# Substitutions in a nanobody directed at HesB

The starting design was a 125-residue nanobody (VHH) modelled against HesB, an Fe-S cluster assembly protein from Microbispora.

Target sequence: MLTLTDRAVQAIRDLMVGEYLPKRAGLRISALPGEAAGLEFSLVSAPSPGDEVLDRSDVRVFLEPEAAGLLRDRTLDVHTGPGGRPTFQFTPES

Starting nanobody: QVQLVESGGGLVQAGGSLRLSCAASGRTDSIKVMGWFRQAPGKEREFVAAIRWSDDSTYYADSVKGRFTISRDNAKNTVYLQMNSLKPEDTAVYYCAASDLGISLVYREEFYQYWGQGTQVTVSS

All structures and binding outcomes were computed, and none was measured. Residues are numbered sequentially along each chain, without an antibody numbering scheme.

The binder engaged mainly through CDR3. Its G102 and S104 formed backbone hydrogen bonds with the target strand carrying L39 and F41, while its E110 paired with target F88 on another strand. Binder L101 and F111 met hydrophobic side chains on these strands, and F111 also reached target L15 on a helix. Salt bridges joined binder R108 to target E19 and binder E109 to target R85. Each round modified the incumbent, the best design up to that point.

## 1. S99I+E110A

In CDR3, S99 had no persistent target contact, whereas E110 lay against target P86 and F88. As a result of S99I+E110A, predicted affinity decreased. The variant could not be placed reliably on the target, and the effects of the two substitutions could not be separated.

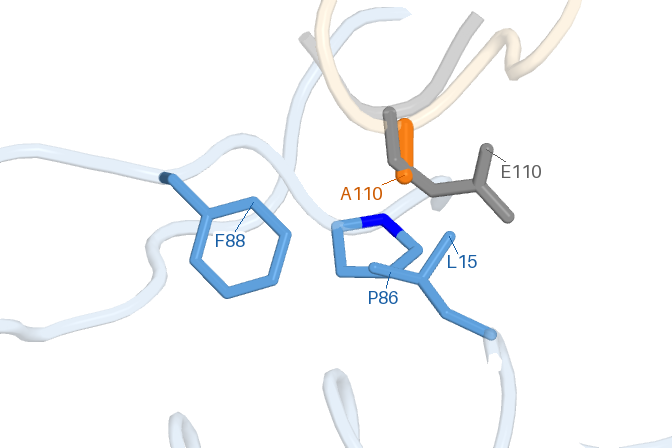
E110A beside target L15, P86 and F88, with the old side chain in gray, the new one in orange and target residues in blue. Here and below, any dashes link polar atoms that lie close in one sampled model; the discussion ignores those that don't recur across predictions.

## 2. R27K

Binder R27, in CDR1, made no lasting contact with the target. With R27K introduced, the predicted affinity of the binder for the target held steady. Lysine also stayed unengaged, consistent with a charge-preserving exchange outside the interface.

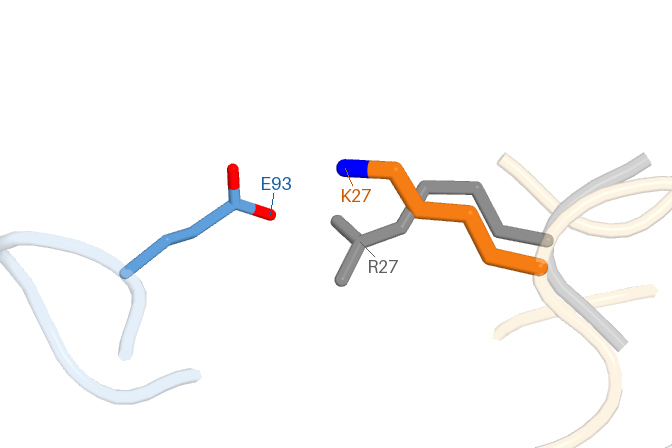
R27K shown with target E93.

## 3. K32R

Binder K32, also in CDR1, rested against E35 in a target loop. Against the incumbent, K32R was predicted to be roughly equivalent. Arginine kept that contact and formed a salt bridge with E35, and binder R52 gained one with target E40. Such pairs may contribute little when water competes for the charges.

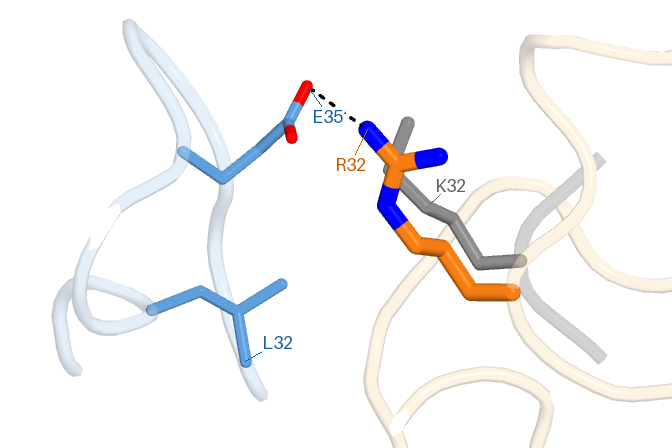
K32R beside target L32 and E35.

## 4. R108G

In CDR3, R108 lay against target L15 and formed a salt bridge with target E19. As a result of R108G, computed affinity decreased. No dependable binding geometry emerged. Glycine lacks both the aliphatic stem and the charge of arginine, so it probably forfeited both interactions with the helix, and it may also have loosened the loop.

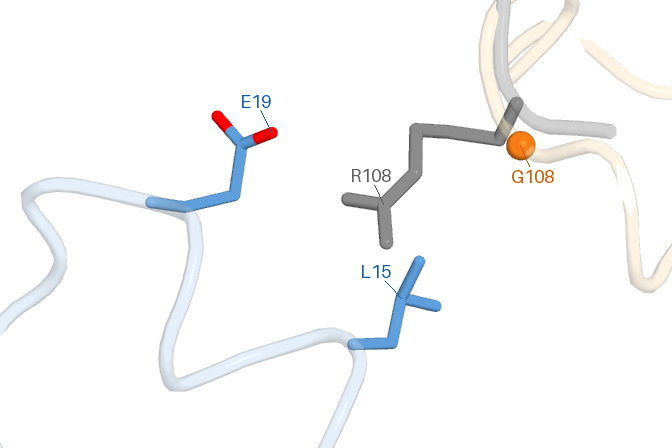
R108G beside target L15 and E19.

## 5. I103K+E110I

Binder I103 only grazed target E40 and F41, while binder E110 contacted target P86 and F88. With I103K+E110I introduced, predicted affinity fell. The arrangement of the complex was uncertain, and neither substitution could be assigned the loss.

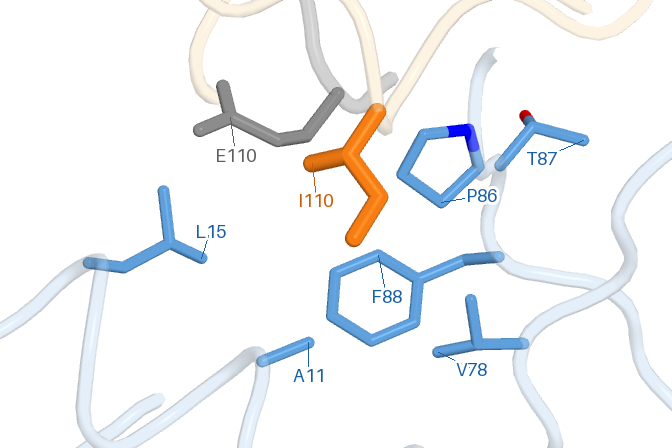
E110I among target A11, L15, V78, P86, T87 and F88.

## 6. S104R+R108G

Binder S104 hydrogen-bonded to the backbone of target F41, and binder R108 engaged target L15 and E19. Relative to the incumbent, S104R+R108G was predicted to bind more weakly. Its position on the target was unresolved. R108G had been unfavorable alone, so this round revealed little about arginine at 104.

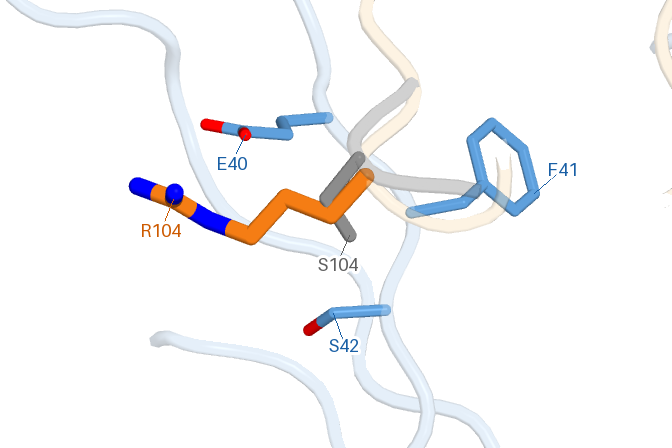
S104R beside target E40, F41 and S42.

## 7. E110T

This round changed only E110, the binder residue lying against target P86 and F88. As a result of E110T, predicted affinity decreased. No reliable complex was obtained, so contacts could not explain the loss. One possibility is that a short side chain bearing a hydroxyl suited these largely nonpolar neighbors poorly.

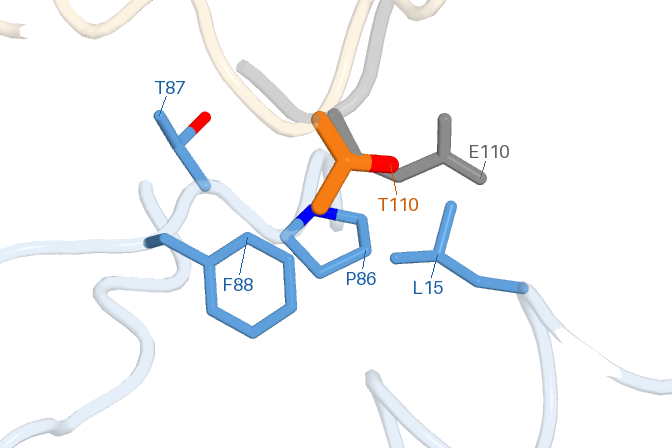
E110T beside target L15, P86, T87 and F88.

## 8. E109D

In CDR3, E109 lay alongside target R85 and formed a salt bridge with it. With E109D introduced, modelled affinity held steady. The shorter aspartate lost the close packing but retained the salt bridge, suggesting that charge mattered more than length.

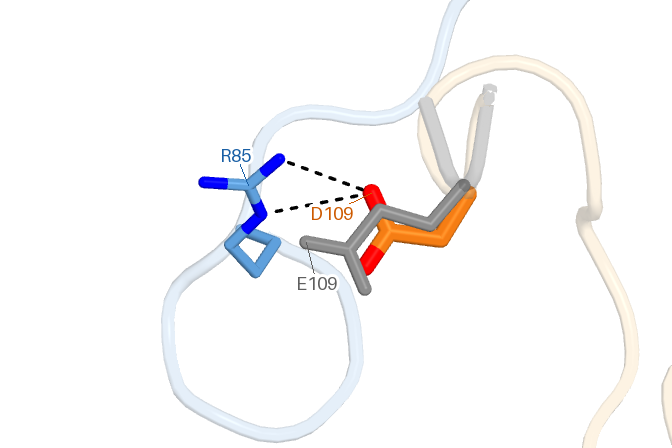
E109D beside target R85.

## 9. F111N

The ring of binder F111 sat among target L15, F41 and F88. Compared with the incumbent, F111N was predicted to be far worse. The variant had no well-defined binding mode. A small polar amide would be expected to leave this hydrophobic pocket, between helix and strands, poorly filled.

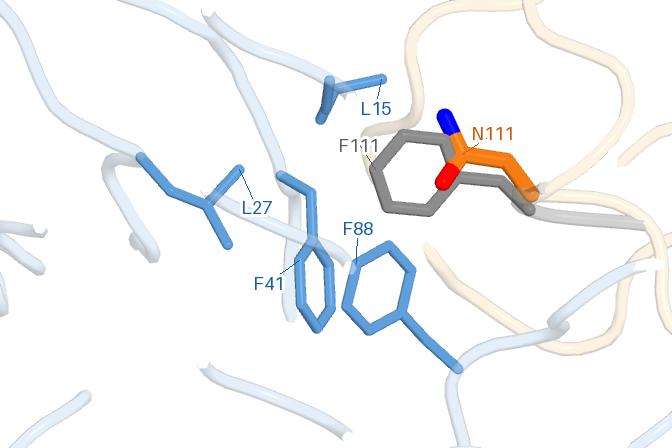
F111N with target L15, L27, F41 and F88, the variant overlaid on the earlier design's pose.

## 10. S104W+F111W

Binder S104 paired with the backbone of target F41, and binder F111 occupied the adjoining hydrophobic pocket. As a result of S104W+F111W, predicted affinity decreased. The binder could not be positioned with confidence. Either bulky indole might have crowded the interface, but neither was tested alone.

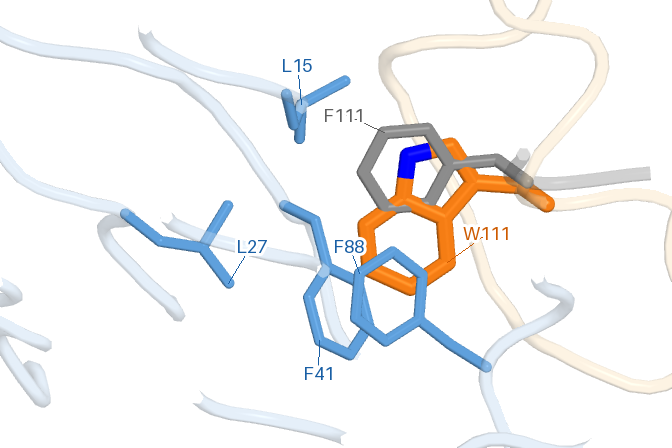
F111W among target L15, L27, F41 and F88.

## 11. R27E+R108P

Binder R27 lay outside the interface, whereas binder R108 contacted target L15 and E19. With R27E+R108P introduced, computed affinity fell, and the docking was uncertain. Proline cannot form the salt bridge and restricts the backbone, making R108P the likelier cause, although an effect of the charge reversal at 27 was not excluded.

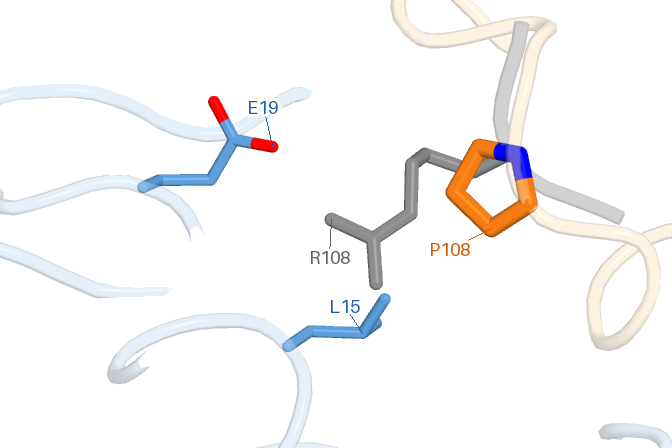
R108P beside target L15 and E19.

## 12. L101F

In CDR3, L101 rested on target F41 and F90. Against the incumbent, L101F was predicted to bind better. Phenylalanine kept both contacts and also reached target F88, probably because its larger ring covered this aromatic patch more fully. The L101F design became the incumbent.

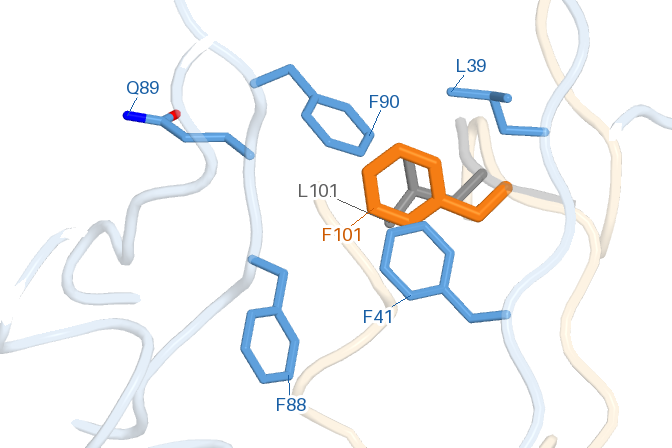
L101F among target L39, F41, F88, Q89 and F90.

## 13. F111Y

In the new incumbent, binder F111 contacted target L15, L27, F41 and F88. As a result of F111Y, predicted affinity decreased sharply. Tyrosine remained against L15, F41 and F88 but lost L27. The likely cost was burying a hydroxyl in a nonpolar pocket, in keeping with the poor result for asparagine.

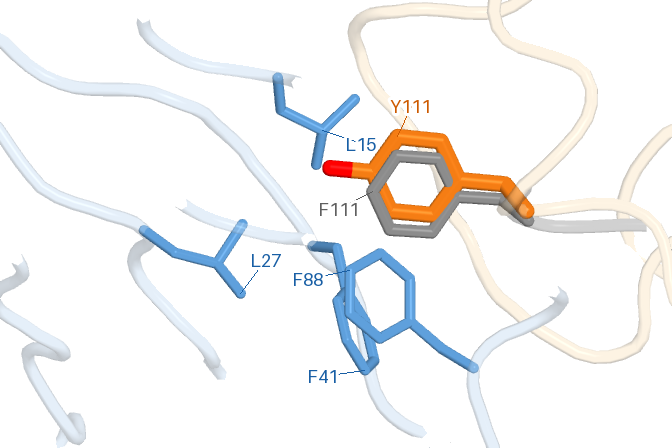
F111Y among target L15, L27, F41 and F88.

## 14. E110H+Y112S

Binder E110 contacted target P86 and F88 and now also formed a salt bridge with target R85, while binder Y112 only brushed target T87. With E110H+Y112S introduced, predicted affinity fell steeply. No credible placement was found, leaving the share of each substitution unknown.

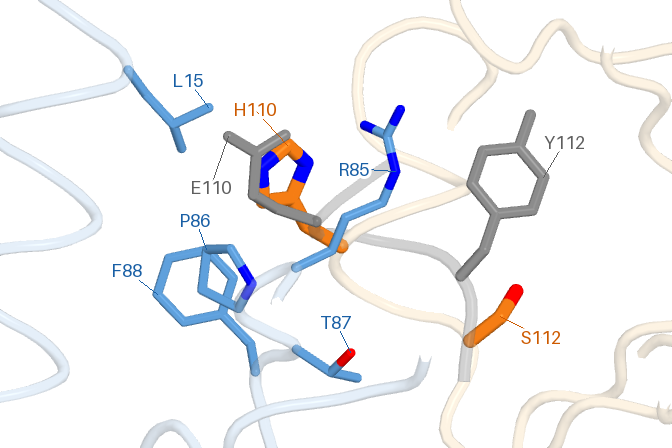
E110H and Y112S with target L15, R85, P86, T87 and F88.

## 15. G102I

Binder G102 formed backbone hydrogen bonds with target L39 and F41. Relative to the incumbent, G102I was predicted to be worse. Isoleucine preserved those bonds and added contacts with target L32 and E40, but binder K32 lost its packing and salt bridge with target E35. The added bulk may have pushed the target loop away from CDR1.

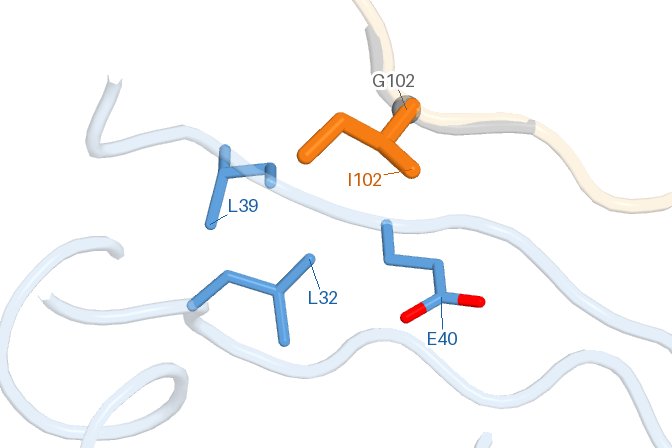
G102I beside target L32, L39 and E40.

## 16. E109K

Binder E109 lay against target R85. As a result of E109K, modelled affinity decreased. Lysine made only marginal contact with target R85 and T87. Binder Y112 gained a backbone hydrogen bond to T87, and framework W115 shifted from target P82 to R85. Given that aspartate had been tolerated, repulsion between lysine and R85 was a plausible cause.

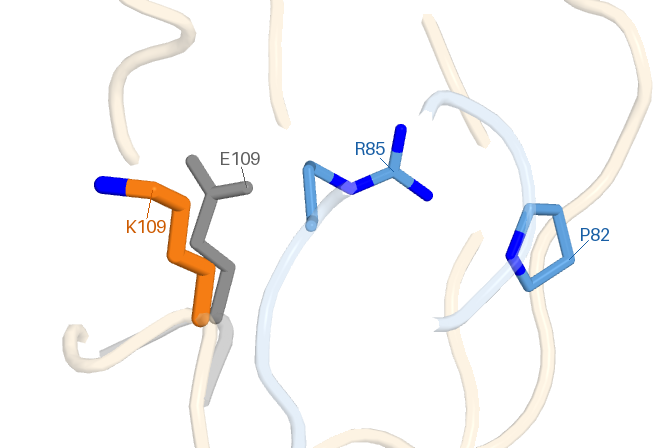
E109K beside target P82 and R85.

## 17. E110V

Binder E110 had a salt bridge with target R85, contacts with P86 and F88, and backbone pairing with F88. With E110V introduced, predicted affinity rose. Valine preserved the pairing and nestled against target L15, T87 and F88. Binder R108 gained a hydrogen bond to the backbone of target D14, and binder Y112 a backbone hydrogen bond to T87, while binder E109 lost its packing against R85.

A compact nonpolar side chain apparently suited this site better than the similarly shaped but polar threonine, although that was tested before L101F. Isoleucine and alanine had appeared only alongside other substitutions. E110V was carried forward.

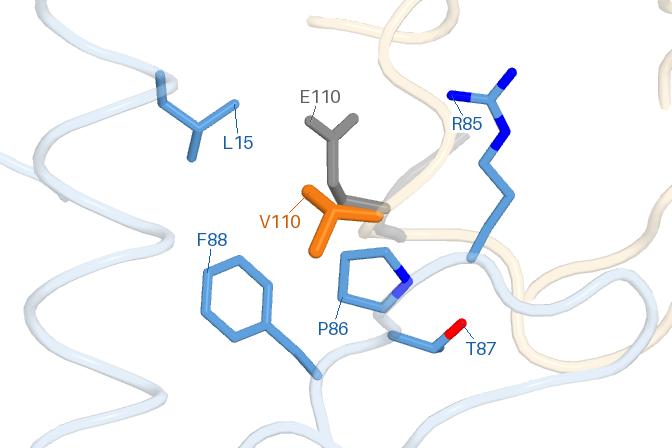
E110V among target L15, R85, P86, T87 and F88.

## 18. L105P+Y112F

In CDR3, L105 contacted target L43, and Y112 made a backbone hydrogen bond to target T87. Against the incumbent, L105P+Y112F was predicted to bind more strongly. Proline had no persistent target contact, but binder V106 now met target E19 and L43. F112 kept the bond to T87, and binder V110 gained one to the same residue.

Binder S104 lost its contact with target S42, and binder Y107 and R108 lost hydrogen bonds to target E19 and D14, respectively. Proline may have reshaped the loop favorably, but neither substitution was isolated. Both were carried forward.

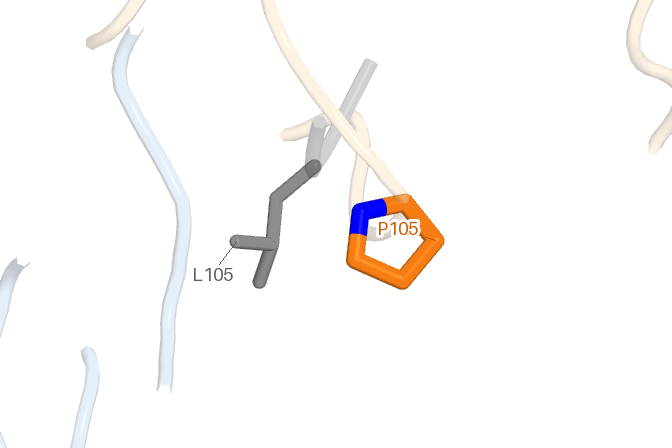
L105P, with the old binder overlaid on the new pose and no target residue near enough to be drawn.

## 19. V110G+F112Y

Binder V110 contacted target L15, T87 and F88 and hydrogen-bonded to the latter two, while binder F112 also bonded to T87. As a result of V110G+F112Y, predicted affinity decreased sharply. Glycine merely skimmed target P86, T87 and F88, and tyrosine only grazed T87. Binder V106 left target E19 and L43, and new contacts by binder S104, P105 and Q113 did not compensate. Removal of valine was the likelier cause, since tyrosine at 112 had been present in earlier incumbents, but the two effects were not separated.

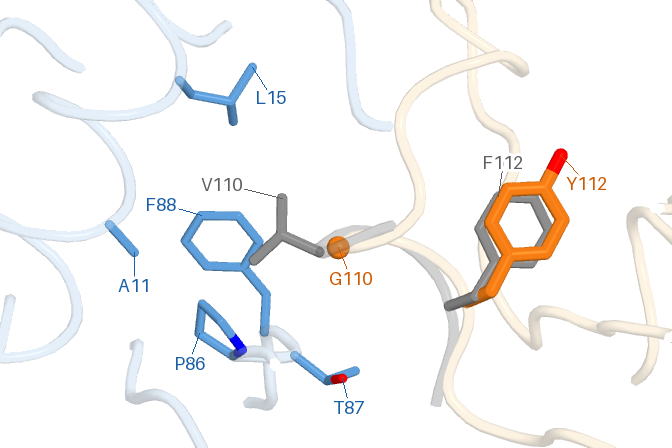
V110G and F112Y with target A11, L15, P86, T87 and F88.

## Final design and preferences of the target

The best design was the incumbent from round 18, carrying L101F+L105P+E110V+Y112F. It was predicted to bind far better than the starting design, with a confidently modelled interface.

Final nanobody: QVQLVESGGGLVQAGGSLRLSCAASGRTDSIKVMGWFRQAPGKEREFVAAIRWSDDSTYYADSVKGRFTISRDNAKNTVYLQMNSLKPEDTAVYYCAASDFGISPVYREVFFQYWGQGTQVTVSS

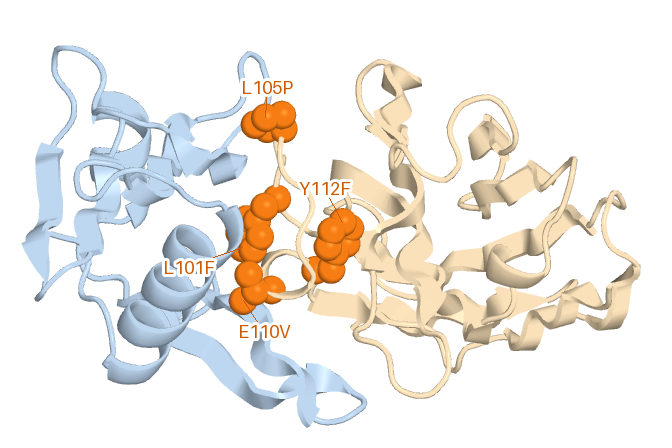
The final complex, with the target in pale blue, the binder in pale orange and side chains that differ from the start as orange spheres.

The predictions favored a CDR3 that paired its backbone with two target strands, through binder positions 102 and 104 at L39 and F41, and 110 and 112 at T87 and F88. Its side chains were best kept nonpolar at the center: phenylalanine at 101 against target F41 and F90, valine at 110 against target L15, T87 and F88, and phenylalanine at 111 among target L15, L27, F41 and F88. Proline at 105 and phenylalanine at 112 were supported only as a pair.

Around this core, the models favored arginine at binder position 108 for target L15 and E19, and an acidic residue at 109 for target R85. Lysine and arginine served about equally at binder position 32, facing target E35. The predictions argued against polar groups at 111, threonine at 110, bulk at 102, positive charge at 109 and loss of the arginine at 108.